Mutating a nanobody against a bacterial DUF4242 domain-containing protein

The target is a bacterial DUF4242 domain-containing protein: MPRYVVERDLPDAGKLSSSDLQGISQKSCDVLEQLGPKVQWVESYVTDDKVYCVYISPDETLIRKHAELGEFPVTSIKEVKTIIDPTTAE

The starting binder is a nanobody, numbered sequentially: EVQLLESGGGLVQPGGSLRLSCAASGRTFLALTMAWFRQAPGKERELVSEIDLGGSTNYADSVKGRFTISRDNSKNTLYLQMNSLKPEDTAVYYCNAGAYSGGRREDYWGQGTLVTVSS

Structure prediction before any mutation:
């Protein structure tokens, strides 16, 4: 099943409190429960002003619906074509 | 356009209770910290209470134990339960929300609702 990276512009995201992040995460989980098991949230990387979210989904449509229902901004959605790590060098 | 709308203000006797509500209208937005502020005549606007998206709260010392802030994240609605009201609580109460909208962080204010505590 395809993997996607979603880029979100969230000014001062790196300064969000653990309580704010818990609330955002809960909102994401609640929306995912609404959408059903086909879309899975893997993890998100919170930086100073951007958040990069990783999903497993059959297509981009469910990822956009998750963002709409959760009110999360979307700057870009990119399908992962391949994954590399140090073992790829071997 | 997002608009915050307060309701629930009115006249109440000392020792009484009121429940304020603030609802967002217009397009949806990701509200982070929501807050109640108040402004009495001739005074500066002051923070009464705030609550973040995860439910962590803060209260001004003058209202601790008497006021309870809460929110319904599914409806983007903010509440303030005000008990044991005193004449000193008389003010216009304003709803405030810091939110992400369209990739920007913006600050929204309601128009206010009047609370009068008097015999």
């Amino acid at each position: 099943m395809p993997r996607y990276v979603v880029e979100r512009d969230l000014p001062d995201a790196g300064k969000l409190s653990s309580s704010d992040l818990q609330g955002i995460s809960q909102k994401s989980c609640d929306v995912l429960e609404q959408l059903g098991p086909k879309v899975q949230w893997v993890e998100s990387y919170v930086t100073d002003d951007k958040v990069y979210c990783v999903y497993i989904s059959p297509d981009e449509t469910l990822i956009r619906k998750h963002a709409e229902l959760g009110e999360f901004p979307v700057t870009s959605i990119k399908e992962v074509k391949t994954i590399i790590d140090p073992t790829t060098a071997e | 356009e997002v608009q915050l709308l307060e309701s629930g203000g009115g006249l109440v006797q000392p020792g009484g209770s009121l429940r304020l509500s603030c609802a967002a209208s217009g397009r949806t937005f990701l509200a982070l910290t929501m807050a109640w502020f108040r402004q009495a005549p001739g005074k500066e606007r002051e923070l009464v209470s705030e609550i973040d998206l995860g439910g962590s709260t803060n209260y001004a010392d003058s209202v601790k134990g008497r006021f309870t802030i809460s929110r319904d994240n599914s409806k983007n609605t903010l509440y303030l339960q005000m008990n044991s009201l005193k004449p000193e609580d008389t003010a216009v109460y304003y709803c405030n929300a810091g939110a992400y909208s369209g990739g920007r962080r913006e600050d929204y204010w309601g128009q206010g609702t009047l609370v009068t505590v008097s015999s």

All structures and outcomes here are computed predictions, untested by experiment.

The first step puts tyrosine in place of Thr28 and tryptophan in place of Leu32, in the binder's CDR1 loop. Thr28 grazes target Glu71, and Leu32 rests on target Leu16. Would the complex be more or less stable? Less stable, by prediction. No reliable pose emerges, perhaps because the rings are too bulky, and the starting design stays.

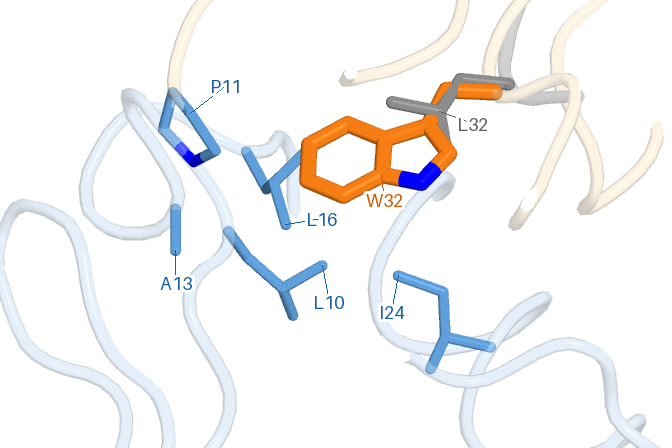
Tryptophan (orange) in place of Leu32 (gray), overlaid on the earlier pose, with target Leu16 and Ile24 (blue). Dashes in these pictures mark polar contacts in a single prediction; the discussion ignores those that don't recur across predictions.

Binder Leu30 lies against target Lys27 and Phe72. What is tryptophan in its place, with histidine in place of Thr28, likely to do to binding? Likely diminish it. The binder's placement is uncertain, so contacts cannot say why.

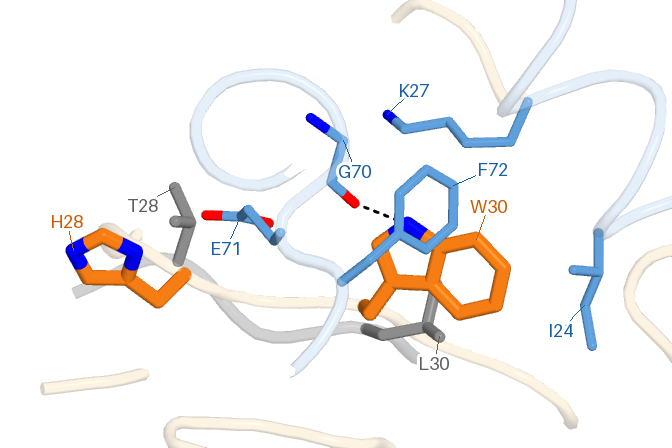
Tryptophan in place of Leu30 and histidine in place of Thr28, with target Lys27, Glu71 and Phe72.

Is binding impaired by arginine in place of Leu30 and tyrosine in place of Leu32, which meet target Phe72 and Leu16 respectively? Yes, it is predicted to be. No clear pose forms; these nonpolar partners may prefer nonpolar side chains.

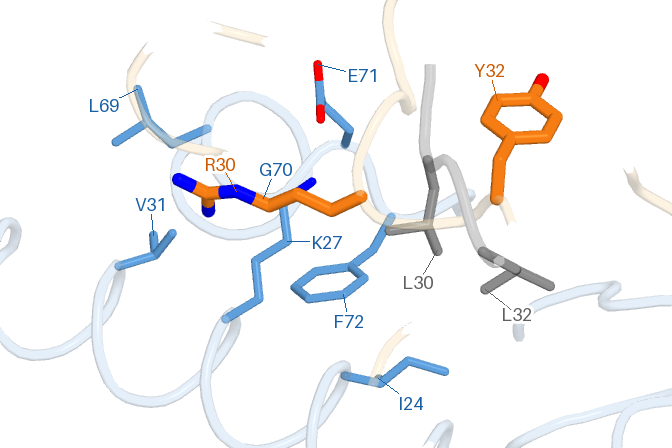
Arginine in place of Leu30 and tyrosine in place of Leu32, overlaid on the earlier pose, with target Ile24, Lys27 and Phe72.

In CDR2, Asp52 hydrogen-bonds to target Ser19 and presses against like-charged target Asp20, while Gly54 bonds to that serine backbone to backbone. Would tyrosine in place of Asp52 and arginine in place of Gly54 make the complex more or less stable? Less stable in the model, with no dependable pose. Larger residues may disrupt those bonds.

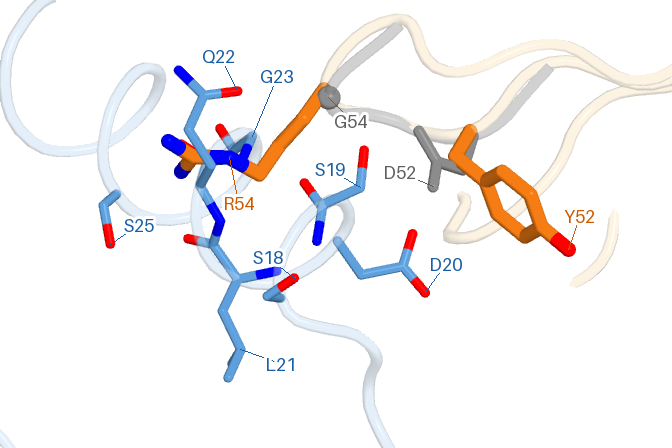
Tyrosine in place of Asp52 and arginine in place of Gly54, overlaid on the earlier pose, with target Ser19 and Asp20.

What are serine in place of Thr28, beside target Glu71, and isoleucine in place of Leu32, on target Leu16, likely to do to binding? Likely enhance it, making this the best design so far. Ser28 still grazes Glu71, while Ile32 now meets Asp20 and Ile24 on a target helix. Binder framework residue Asn73 gains a backbone hydrogen bond to target Lys27, though Asp52 loses its packing and Gly54 its backbone bond. The binder may sit better along the helix, but neither mutation can be credited alone.

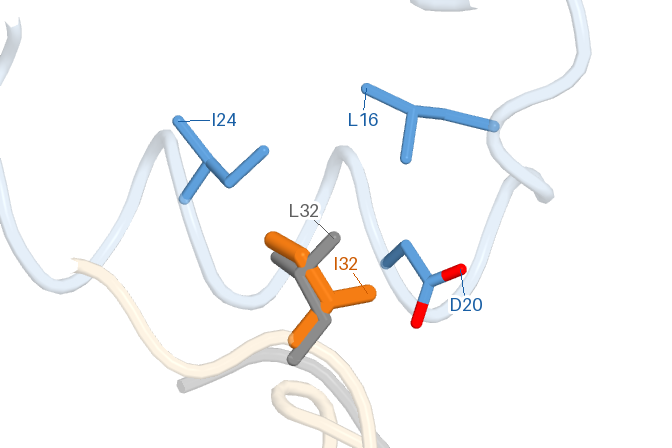
Isoleucine in place of Leu32, with target Leu16, Asp20 and Ile24.

Binder Asp52 still bonds to target Ser19, and Gly54 now skims target Ser19, Gln22 and Gly23. Is binding impaired by phenylalanine in place of each? Yes, predicted binding falls sharply. The pose is unresolved, and there may be too little room for two rings.

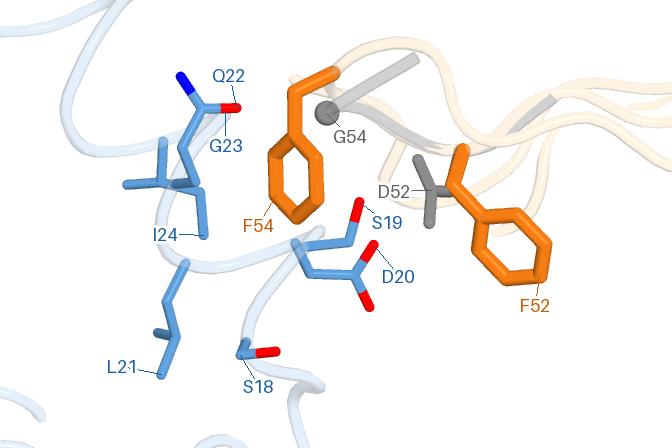
Phenylalanines in place of Asp52 and Gly54, overlaid on the earlier pose, with target Ser19 and Gly23.

With valine in place of Phe29, which brushes target Glu71, and phenylalanine in place of Leu30, on target Lys27 and Phe72, would the complex be more or less stable? Less stable, as modelled. No trustworthy pose is available to explain it.

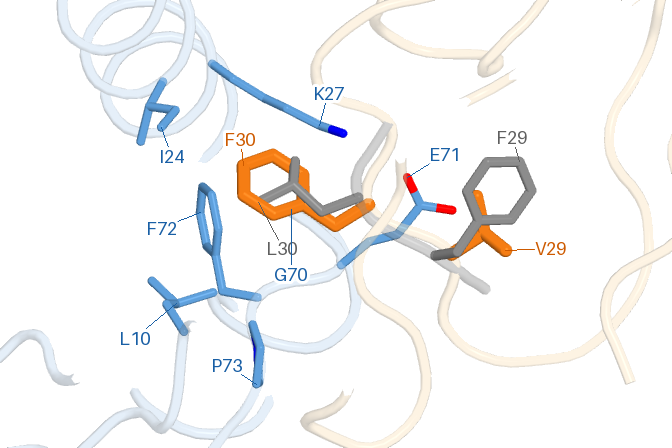
Valine in place of Phe29 and phenylalanine in place of Leu30, with target Glu71 and Phe72.

In CDR3, Tyr100 lies on target Leu10 and Pro11 and hydrogen-bonds to the proline's backbone. What is tryptophan in its place likely to do to binding, alongside alanine in place of Gly54 by the helix? Likely diminish it greatly. The binder finds no convincing position, and either enlargement could be responsible.

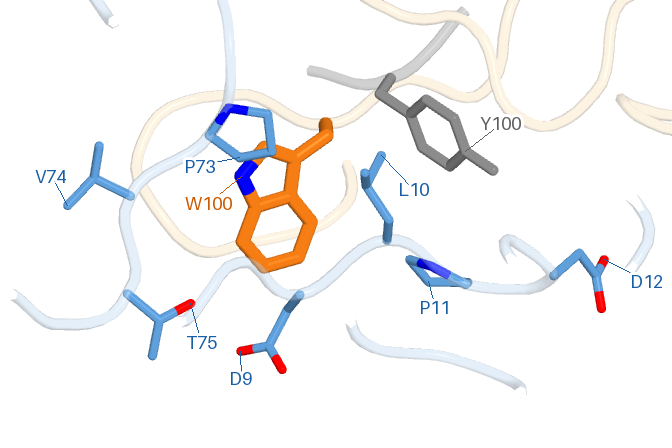
Tryptophan in place of Tyr100, with target Leu10 and Pro11.

Is binding impaired by tyrosine in place of Leu30, on target Phe72, and histidine in place of Asp52, the partner of target Ser19? Yes, severely, the prediction says. The pose is doubtful; rings may fit poorly at either site.

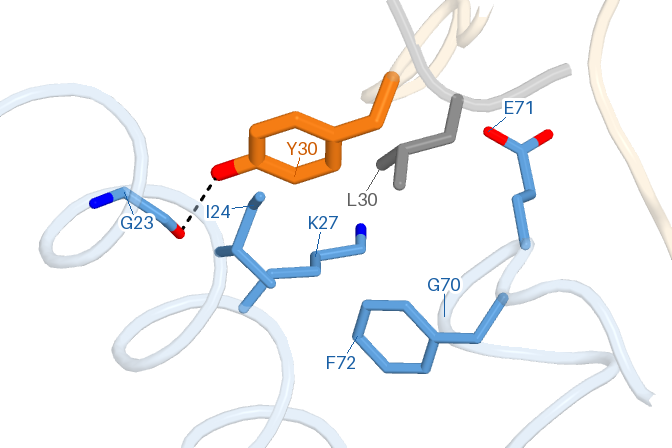
Tyrosine in place of Leu30, with target Lys27 and Phe72.

Would proline in place of Phe29 and phenylalanine in place of Leu30, by target Glu71 and Phe72, raise or lower stability? Predicted stability is much lower, with no settled pose. Phenylalanine also accompanies the earlier valine, so the steeper loss suggests that proline strains CDR1.

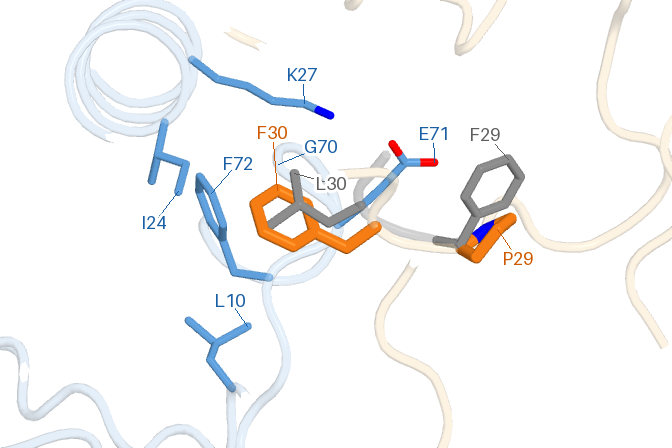
Proline in place of Phe29 and phenylalanine in place of Leu30, with target Glu71 and Phe72.

What are leucine in place of Gly54 and arginine in place of Gly55, both glycines lightly touching target Ser19, likely to do to binding? Likely weaken it greatly. Placement is unreliable, and CDR2 may need the backbone freedom of glycine.

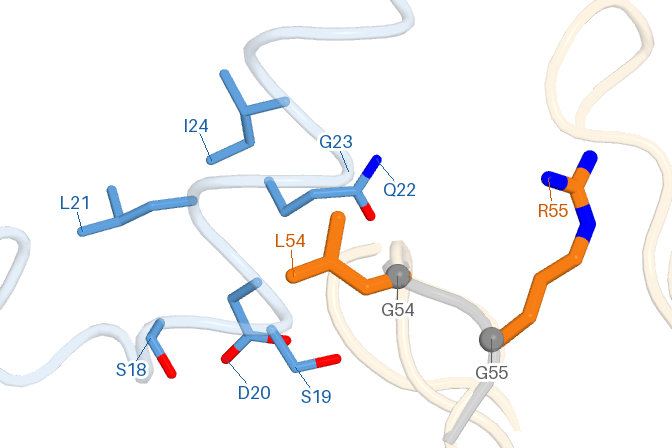
Leucine in place of Gly54 and arginine in place of Gly55, overlaid on the earlier pose, with target Ser19 and Gln22.

Binder Leu53 sits on target Gly23 and Ile24, while Arg104 in CDR3 grazes target Pro11. Is binding impaired by isoleucine in place of Leu53 and glycine in place of Arg104? Not at all; predicted binding is greatly enhanced, and both mutations carry forward. Ile53 keeps both contacts and adds target Asp20, while Gly104 only brushes Pro11. Branching nearer the backbone may suit the helix, and glycine may relax CDR3, but this step cannot separate the two.

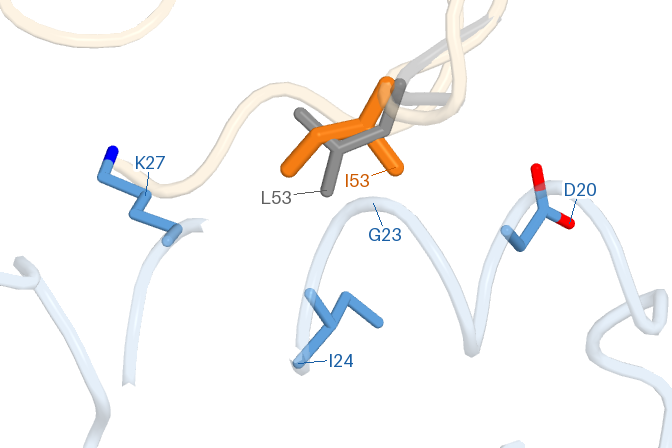
Isoleucine in place of Leu53, with target Asp20, Gly23 and Ile24.

Would serine in place of Asp52, bonded to target Ser19, and tryptophan in place of Gly104, near target Pro11, make the complex more or less stable? Far less stable, by prediction. Both new residues scarcely reach the target, and binder Ser56 takes over bonding to Ser19. Losing the aspartate's bond or the glycine's flexibility may outweigh any relief from charge repulsion.

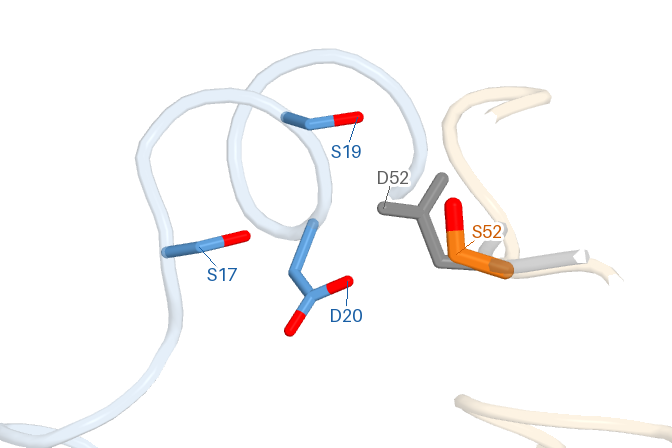
Serine in place of Asp52, with target Ser19 and Asp20.

What are leucine in place of Ile53, on the helix, and tryptophan in place of Tyr100, on target Leu10 and Pro11, likely to do to binding? Likely reduce it sharply. Without a credible pose, contacts implicate neither mutation in particular.

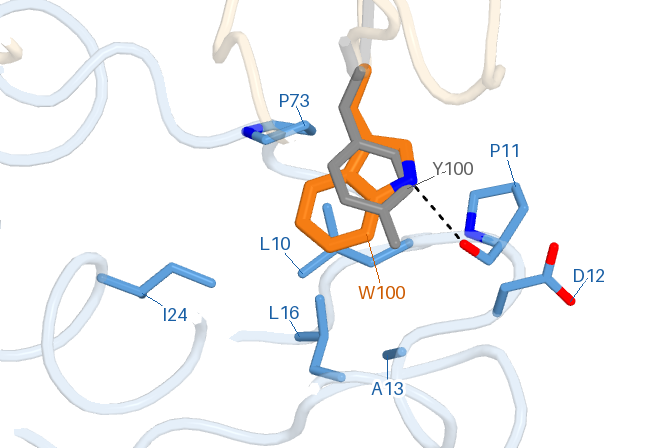
Tryptophan in place of Tyr100, with target Leu10, Pro11 and Leu16.

Is binding impaired by proline in place of Asp52 and aspartate in place of Tyr100, which hydrogen-bond to target Ser19 and Pro11 respectively? Yes, a large loss is predicted, and the pose is uncertain. Proline's side chain cannot hydrogen-bond, and aspartate probably suits the nonpolar patch poorly.

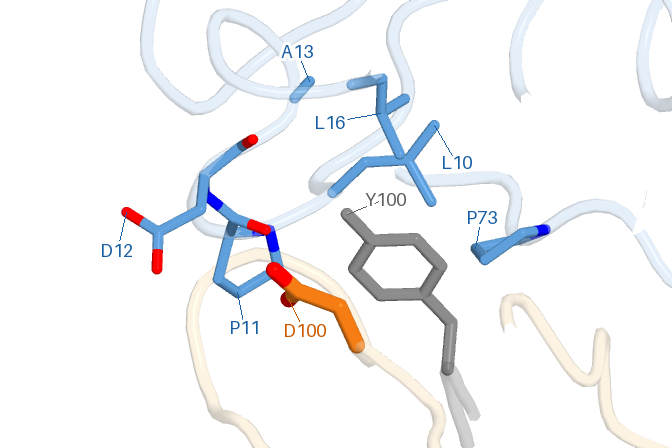
Aspartate in place of Tyr100, overlaid on the earlier pose, with target Leu10 and Pro11.

Binder Phe29 and Ser56 only skim target Glu71 and Ser19 respectively. With methionine in place of Phe29 and lysine in place of Ser56, would the complex be more or less stable? More stable, as computed, and this becomes the best design so far. Met29 stays peripheral, while Lys56 settles against Ser19. That packing may help, as may a positive charge in this acidic neighborhood, though neither mutation is tested alone.

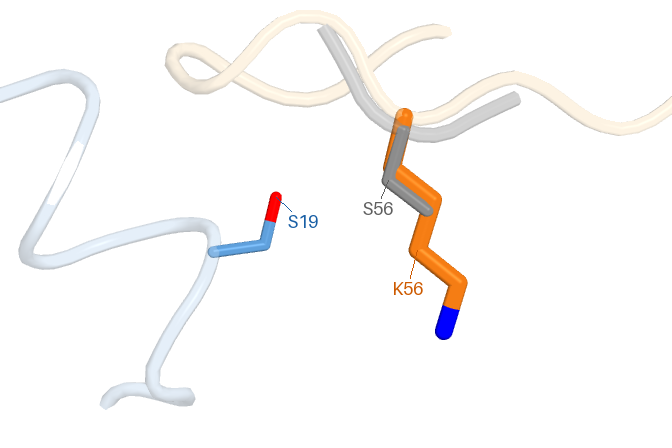
Lysine in place of Ser56, with target Ser19.

What are lysine in place of Ile53, on target Asp20, Gly23 and Ile24, and leucine in place of Tyr100, on target Leu10 and Pro11, likely to do to binding? Likely diminish it greatly. No firm pose results. Lysine may bury a charge, and leucine lacks tyrosine's ring and hydroxyl.

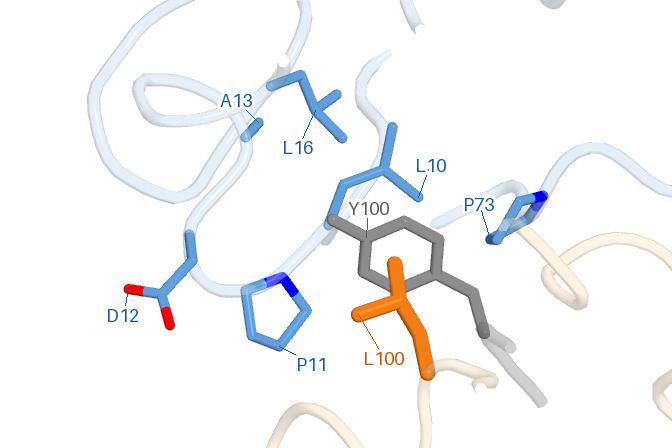
Leucine in place of Tyr100, overlaid on the earlier pose, with target Leu10 and Pro11.

Is binding impaired by asparagine in place of Asp52 and phenylalanine in place of Tyr100, the partners of target Ser19 and Pro11? Yes, heavily, in the model. Asn52 bonds to target Gln22 instead and meets Gly23, while Phe100 lies on target Leu10 and Leu16 without the Pro11 bond. Binder Arg105 gains a salt bridge to target Asp20 and Ile53 trades that aspartate for target Lys27, but binder Ser28 loses its packing and Asn73 its bond. Small chemical changes seem to shift the whole interface.

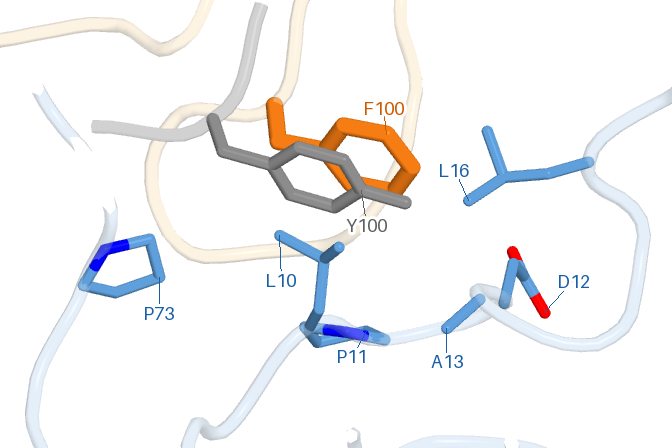
Phenylalanine in place of Tyr100, with target Leu10, Pro11 and Leu16.

At those same hydrogen-bonding sites, would phenylalanine in place of Asp52 and tryptophan in place of Tyr100 raise or lower stability? Predicted stability drops steeply. Trp100 keeps tyrosine's contacts and adds target Ala13 and Leu16, but Phe52 loses the Ser19 bond and merely grazes target Asp20. That loss may be to blame, although tryptophan also fares poorly in both steps that retain Asp52.

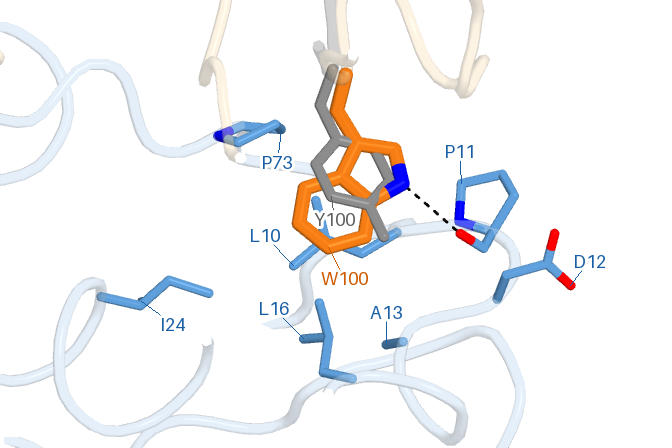
Tryptophan in place of Tyr100, with target Leu10, Pro11, Ala13 and Leu16.

The best design overall carries Ser28, Met29, Ile32, Ile53, Lys56 and Gly104, and its confidently modelled interface is predicted to be far better than the starting one: EVQLLESGGGLVQPGGSLRLSCAASGRSMLAITMAWFRQAPGKERELVSEIDIGGKTNYADSVKGRFTISRDNSKNTLYLQMNSLKPEDTAVYYCNAGAYSGGGREDYWGQGTLVTVSS

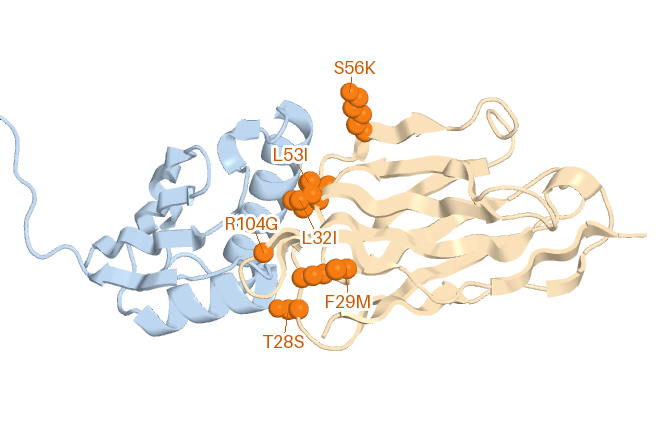
The final complex, with the target pale blue, the binder pale orange and side chains that differ from the start as orange spheres.

Against this target, the predictions favor branched nonpolar side chains: binder Ile32 and Ile53 on the helix around target Asp20 and Ile24, and Leu30 on target Phe72. They favor Asp52 bonding to target Ser19 despite the nearby negative charge, with Lys56 alongside, and Tyr100 offering both a ring and a hydrogen bond to the target's Leu10 and Pro11 loop. Binder Ser28 packs against target Glu71, while framework Asn73 and Asn76 hydrogen-bond to target Lys27 and Glu71 respectively.

They disfavor rings or arginine at binder position 30, rings at 32, larger residues in place of the glycines at 54, 55 and 104, and every tested replacement of Asp52 or Tyr100. Because the mutations come in pairs, each preference remains an inference.